A nanobody against Pedobacter AlkB

The binder covered a patch of AlkB made up of loops near the N-terminus and neighboring β-strands, where hydrophobic side chains and prolines lay among histidines and acidic residues. The target was the alpha-ketoglutarate-dependent dioxygenase AlkB from Pedobacter, possibly a single domain of it, and the binder was a 116-residue nanobody. Every complex described here was modeled, and every binding outcome was predicted from those models rather than measured.

Target sequence: MQHLIDADHHNILPSHGEALLFPDFFTSQESDSYFQYFKNDVPWMQETVVLFGKKKMQPRLTAFFGDESMQYDDAGLTLKAENWSSPLVRIKEKLEAKFETLFNICLLSYYRDGKDYMGWHRDNEHALGEYPVIVSVSFGATRIFQFRDYKEKIPVISLELDHGSALLMNRQTQEYWEHRVTKTTLPVGPRINLSFRLMHAK

Starting nanobody: EVQLVESGGGQVETGGSLRLSCQASGSTRKLNNVAWFRQRPGKEREFVATIDILISEETYGSSVKGRFTISRDNAKSTVYLQMNSLKPEDTAVYYCYALLRYKNSWGQGTQVTVSS

Backbone model:
Amino acid sequence: MQHLIDADHHNILPSHGEALLFPDFFTSQESDSYFQYFKNDVPWMQETVVLFGKKKMQPRLTAFFGDESMQYDDAGLTLKAENWSSPLVRIKEKLEAKFETLFNICLLSYYRDGKDYMGWHRDNEHALGEYPVIVSVSFGATRIFQFRDYKEKIPVISLELDHGSALLMNRQTQEYWEHRVTKTTLPVGPRINLSFRLMHAK
Amino acid sequence: EVQLVESGGGQVETGGSLRLSCQASGSTRKLNNVAWFRQRPGKEREFVATIDILISEETYGSSVKGRFTISRDNAKSTVYLQMNSLKPEDTAVYYCYALLRYKNSWGQGTQVTVSS
């Protein structure tokens, strides 16, 4: 059953699912401190994936943190979790309190400049279960983030993910919508994304 | 906060034309998207057309492409939907949708009825 037209002014998605953007979720000072920490103190790697039988480097740097011994399969790549850092725990606990949910992994992405991007995809890995709750925290440069209908590829809904913002995606969002971070030829600074998720056993 | 008011609905014969207007009032700073959706009798709300302001693109649903045109008048904070070659299956309540930075707004809807 869809919401009444005026019942949810905060849902970015015009139908099916729920996506809420919280600008200024962190203060400017907190955000600057987190950006410097994650830029300098995360073991960033550029992973290689196999697509259609060919090796392809991901167009961004990544890192994976989580509870002890966690492994995550993303885009055909199996990642082993680094142990949580104190800054990540502080952010995780703030999100858990705000959204009344739990997270046990965080996928980090570092977009070095406008040439780094994330293609159209859904966060619907089996281990995330049905109707996953995912929160994307952004630090650094603003980037354009897009949703599009999974089946029809339209409409496309564009938004800006600014420094210190949190984007909640829950309910049927990953069932009905793809998302991406666009590339650009315009000069932009680096952006760091923290994607908090809850993996279920299996 | 933005408030949206649709107008221009009404009854028209098959093959006719109507122009819907969506007037925005309030702060329109950081407006990302403006779109039209419709709800046909007994159906779920469906996408009709959008202007994506961040990337300057217009996109149409397959059932209306070539017949409907979305446009914007910056000076009047108004978005239009020009509907040509109307068919009975275009009968619906048409809703204007706007997405500001983090907040959406929907209009109250305007009825379009296309008679055979």

Residues are numbered sequentially along each chain, not by an antibody scheme. At the start, the nanobody's CDR1 and CDR2 met the target strand around S158, while CDR3 reached the N-terminal loops and D162. Framework residues lay against target P14, H16, I154 and P155. All mutations were in the binder, and each mutant was compared with the parent, meaning the best design up to that point.

1. Y97M, L99V and Y102L changed CDR3. Y97 had hydrogen-bonded to the backbone of target I12 and rested on P14, L99 had lain against I12, and Y102 against L21 and P23. The mutant was a far poorer predicted binder and was dropped. It could not be placed on the target with confidence. Methionine lacks tyrosine's hydroxyl and valine is shorter than leucine, so the hold around I12 may have suffered, but no mutation could be singled out.

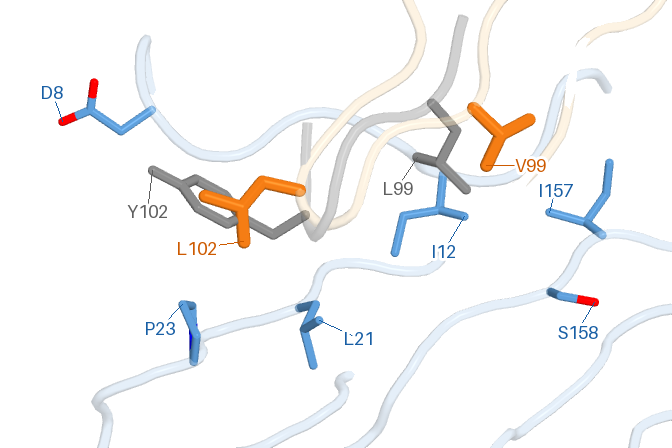
Binder Y102L and L99V near target I12, L21 and P23, with old side chains in gray, new ones in orange and target residues in blue. The close-ups each come from a single predicted structure, whose polar contacts are dashed; the text goes by what most predictions agree on, which may be fewer bonds.

2. L54P in CDR2 came with R101S and Y102W in CDR3. L54 had covered target S158, L159 and E160, R101 had touched P23 and formed a salt bridge with D162, and Y102 had met L21 and P23. This combination was expected to be a much weaker binder, and the parent stayed. No reliable pose emerged. Serine cannot supply the salt bridge and proline constrains the backbone, and either could have contributed.

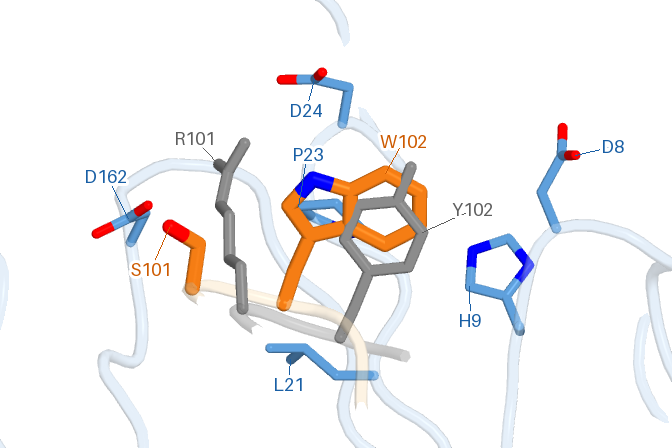
Binder Y102W and R101S with target L21, P23 and D162.

3. K30R altered CDR1, and D52Y and I55Q altered CDR2. K30 had made no consistent contact, D52 had hydrogen-bonded to target S158, and I55 had only grazed I144 and Q146. The result, a far poorer predicted binder, was set aside. Its placement was uncertain. A bulky ring in place of the small aspartate was a plausible cause, though the mutations were not separated.

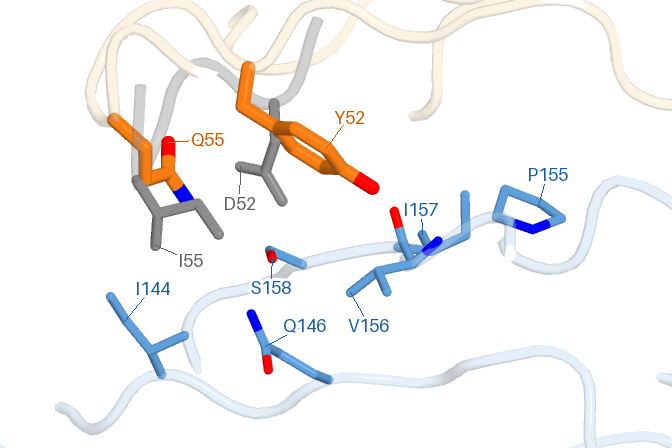
Binder I55Q and D52Y, overlaid on the parent's pose, near target I144, Q146 and S158.

4. D52S alone replaced the CDR2 aspartate that bonded to target S158. The mutant was expected to be a much weaker binder and was not kept. It too lacked a dependable pose. Serine can form hydrogen bonds but is shorter and uncharged, which suggested that the reach or charge of aspartate mattered here.

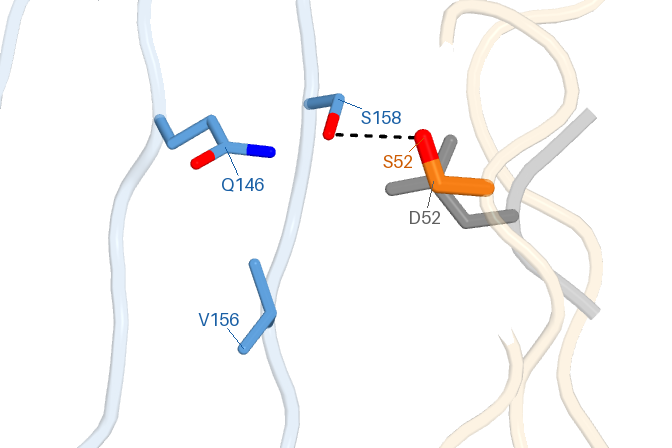
Binder D52S beside target Q146, V156 and S158.

5. L31I in CDR1 accompanied I55V and E58I in CDR2. Neither L31 nor E58 had a lasting contact, and I55 had brushed target I144 and Q146. This mutant was a better predicted binder and became the parent. V55 settled against I144, I31 and I58 stayed clear of the target, and binder N32 lost its hydrogen bond to the S158 backbone. The smaller valine may have fitted the strand surface more closely, but the gain belonged to the set as a whole.

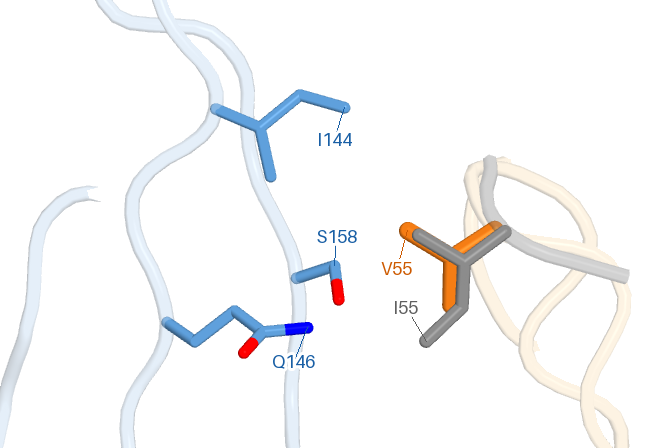
Binder I55V near target I144, Q146 and S158.

6. R101K, Y102F and N104G all lay in CDR3. R101 had engaged target P23 and D162, and Y102 had touched L21 and P23. N104 had leaned on H9 and hydrogen-bonded to the backbones of H9 and N11. Predicted binding was about the same, so the parent remained. K101 kept the salt bridge but left P23, F102 kept the tyrosine's contacts, and G104 only skimmed H9 to N11. Preserving the charge and the ring may have been enough, although opposing effects could have canceled.

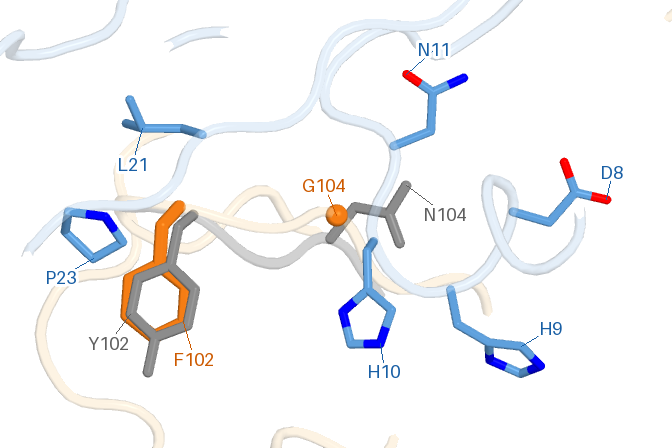
Binder Y102F and N104G with target H9, H10, N11, L21 and P23.

7. D52L and V55F in CDR2 were combined with Y102I in CDR3. D52 had bonded to target S158, V55 had rested on I144, and Y102 on L21 and P23. A much weaker binder was expected, and the mutant was discarded. The model gave no trustworthy pose. Leucine's side chain cannot hydrogen-bond, so D52L was a likely contributor in view of mutant 4.

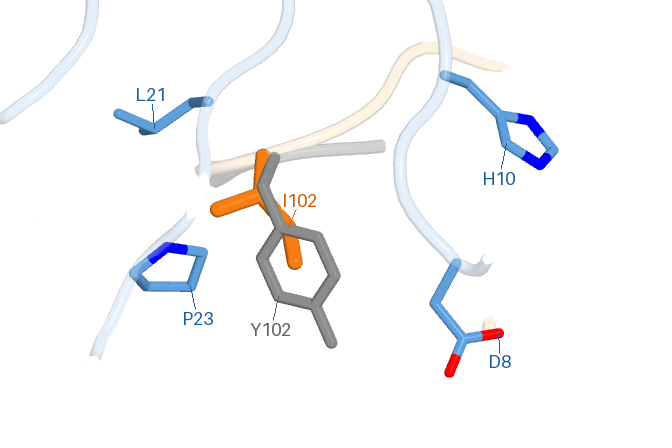
Binder Y102I near target D8, H10, L21 and P23.

8. K103L replaced a CDR3 lysine that had lain against target H10. The mutant was neither a better nor a poorer predicted binder and was not adopted. L103 still met H10. Elsewhere, binder K30 gained a salt bridge with target E160, and binder N104 exchanged its backbone bond with H9 for hydrogen bonds to H10. Leucine probably stood in for the hydrocarbon part of the lysine.

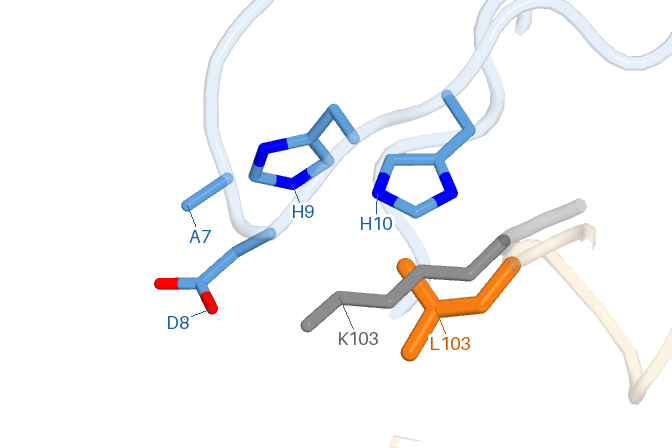
Binder K103L beside target D8, H9 and H10.

9. N104T changed the CDR3 residue that had touched target H9 and bonded to the backbones of H9 and N11. It was expected to be a stronger binder and was carried forward. T104 kept the N11 bond, lay against H10 and bonded to it through its own backbone. Binder Y102 gained contact with H9, while binder N33 lost its bond to the S158 backbone. Threonine favors an extended backbone and may have seated CDR3 better along this loop. Bonding to H10 was probably not the whole reason, since mutant 8 had shown that too.

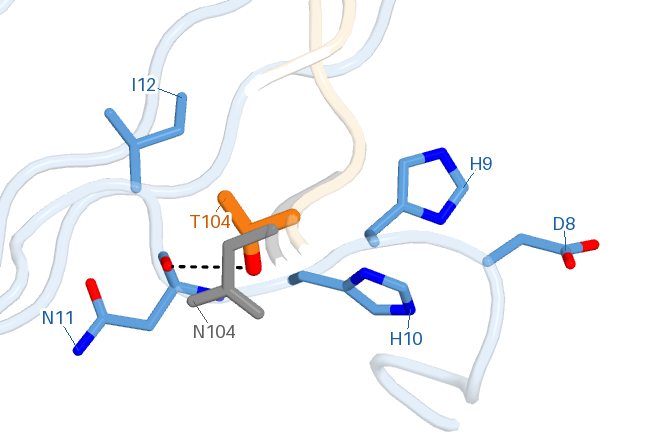
Binder N104T along target D8 to I12.

10. Y102R replaced the CDR3 ring that now touched target H9, L21 and P23. Predicted binding was essentially unchanged, and the tyrosine stayed. R102 retained those contacts, reached D8, and bonded to the backbones of D8 and H10. Binder R101 lay against P23, while V55 drew away from I144. Arginine's long chain apparently covered the same surface as the ring, and the added bonds brought no net benefit.

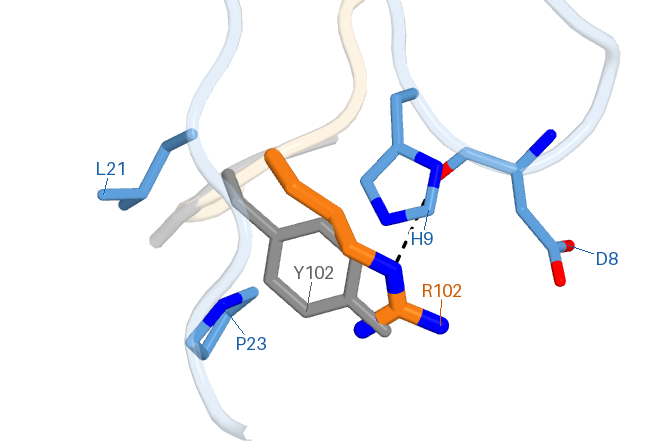
Binder Y102R with target D8, H9, L21 and P23.

11. N33L changed a CDR1 residue that by then only grazed target V156, I157 and S158. The mutant, a better predicted binder, became the parent. L33 touched the same residues just as lightly, and binder V55 loosened its contact with I144, so the contacts did not explain the gain. A nonpolar residue may have suited this partly hydrophobic strand better than an amide that no longer bonded to it.

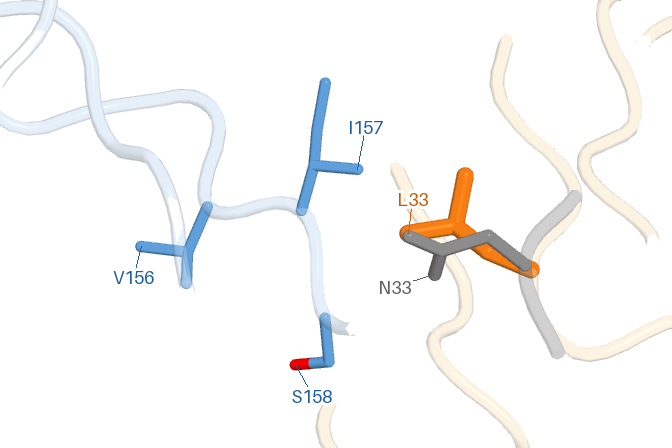
Binder N33L facing target V156, I157 and S158.

12. V55L lengthened a CDR2 side chain in light contact with target I144, Q146 and S158. This was expected to be a weaker binder, so valine was retained. L55 brushed only Q146 and S158, binder L54 lost contact with L159, and binder Y102 lost contact with D8. The larger, differently branched leucine may have nudged the loop out of position.

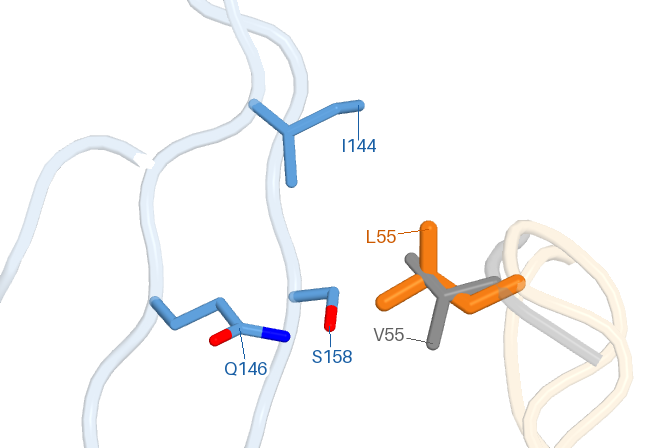
Binder V55L near target I144, Q146 and S158.

13. D52Y in CDR2 was joined by Y102V and T104Q in CDR3. D52 had bonded to target S158. Y102 had spanned D8, H9, L21 and P23 and shared a backbone hydrogen bond with H10, and T104 had touched and bonded to H10. The mutant was a far poorer predicted binder and went no further. Its pose could not be established. Loss of D52 again seemed a likely cause, though the CDR3 changes could have added to it.

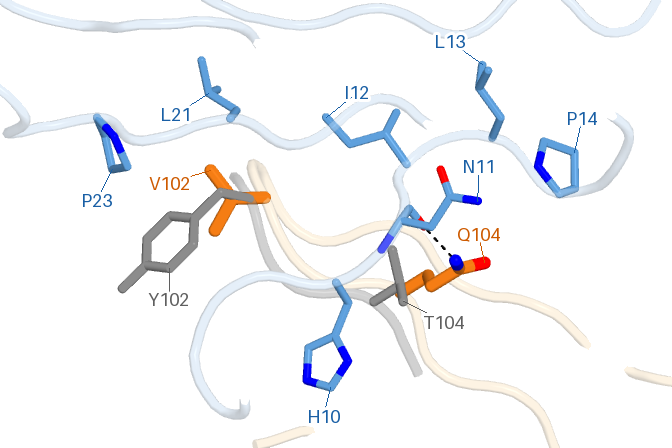
Binder Y102V and T104Q with target H10, N11, L21 and P23.

14. K103L was tried in the current parent, where the CDR3 lysine touched target D8 and H10 and formed a salt bridge with D8. An equally strong binder was expected, and the parent was kept. L103 held only the H10 contact. The salt bridge therefore seemed to contribute little, as is common for charge pairs exposed to water.

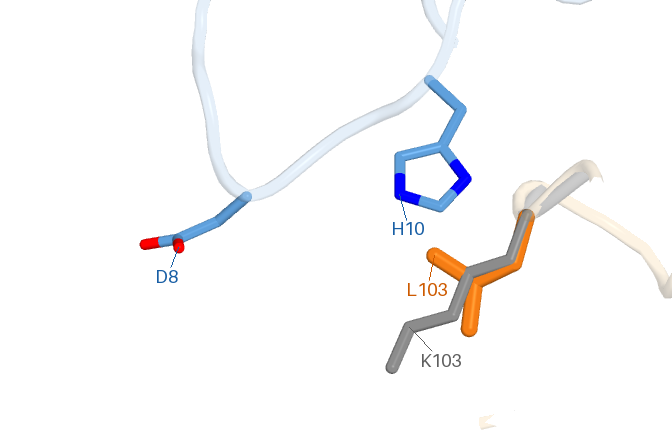
Binder K103L with target D8 and H10.

15. D52N swapped the CDR2 carboxylate bonded to target S158 for an amide of similar size. The mutant was a poorer predicted binder and was not taken up. N52 still bonded to S158, but binder Y102 lost contact with D8 and H9. A charged carboxylate generally accepts a stronger hydrogen bond than an amide does. Together with mutant 4, this suggested that both shape and charge counted.

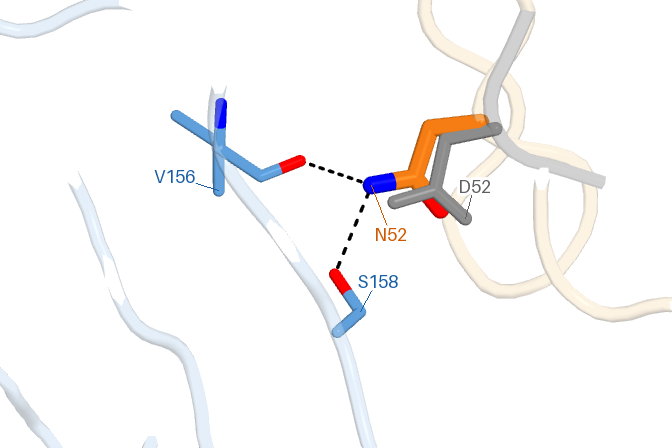
Binder D52N beside target V156 and S158.

16. D52E and L54R in CDR2 came with T104P in CDR3. D52 had bonded to target S158, L54 had covered I144 and S158 to E160, and T104 had touched and bonded to H10. The mutant was expected to be a much weaker binder and was dropped. The nanobody shifted on the target: E52 had no stable contact, R54 only grazed E160, and P104 lay on H10 and N11 without the backbone bond. Binder L99 also left I12, R101 lost its salt bridge with D162, and Y102 left D8. Glutamate may have been too long, arginine too polar, and proline has no backbone NH to donate, but the effects could not be separated.

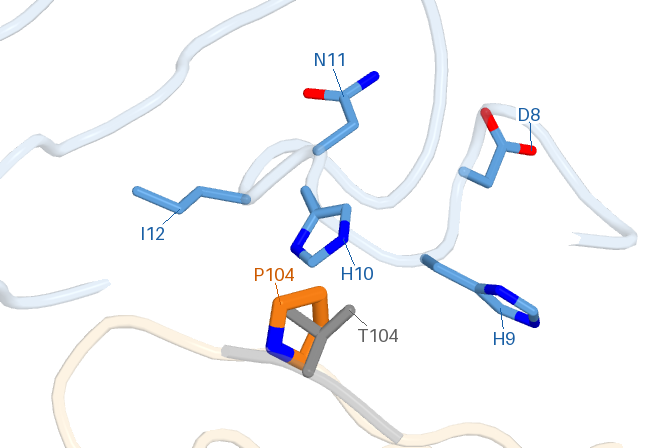
Binder T104P along target D8 to I12.

17. Y102N replaced the CDR3 tyrosine that spanned target D8, H9, L21 and P23 and bonded to the H10 backbone. It was a comparable predicted binder, and the parent stood. N102 kept the H10 bond and the contacts with L21 and P23, and it hydrogen-bonded to the D8 backbone. Binder Y97 regained contact with P14. As with arginine, polar bonding may have made up for the missing ring.

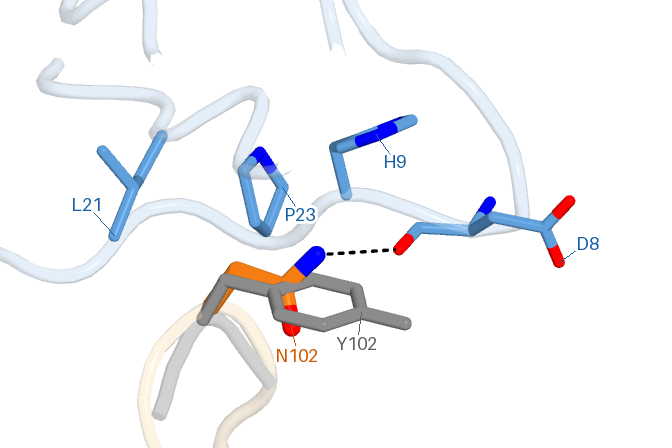
Binder Y102N with target D8, H9, L21 and P23.

The best design overall was mutant 11, which carried L31I, N33L, I55V, E58I and N104T. It was a far better predicted binder than the starting nanobody, and its interface was modeled with confidence.

Final nanobody: EVQLVESGGGQVETGGSLRLSCQASGSTRKINLVAWFRQRPGKEREFVATIDILVSEITYGSSVKGRFTISRDNAKSTVYLQMNSLKPEDTAVYYCYALLRYKTSWGQGTQVTVSS

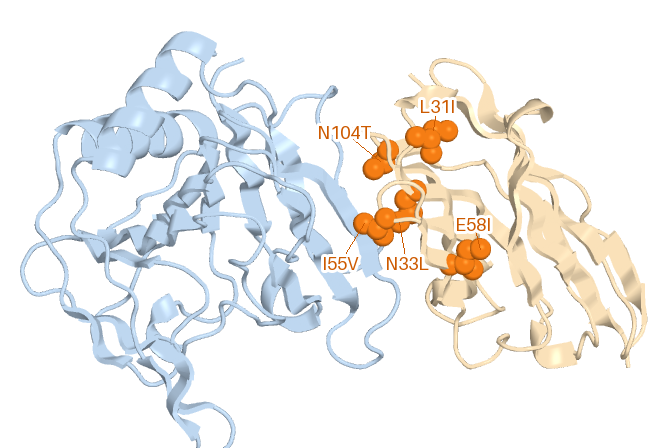
The final complex, with the target in pale blue, the binder in pale orange and the side chains that differ from the start as orange spheres.

On the strand side of this target, the predictions favored aspartate at binder position 52, bonded to target S158. Asparagine there gave a poorer predicted binder and serine a far poorer one, and every combination that replaced the aspartate fared badly. Beside it, L54 covered target I144 and S158 to E160, although it was never varied alone. Valine was preferred to leucine at binder position 55, and leucine to asparagine at 33.

Along the target's N-terminal loops, the predictions favored threonine at binder position 104, against H10. Position 102 accepted tyrosine, arginine or asparagine over target L21 and P23, and position 103 accepted lysine or leucine against H10. A positive residue at 101 paired with target D162, though its importance was not isolated. Binder Y97 and L99 held target I12 and were changed only together, in a mutant that fared badly. The framework contacts were never varied: F37 and W106 on target P14, E44 with H16, and F47 on I154 and P155. The changes most worth avoiding, by these predictions, were any replacement of D52 and added bulk at 55, with caution also due for proline at 54 or 104.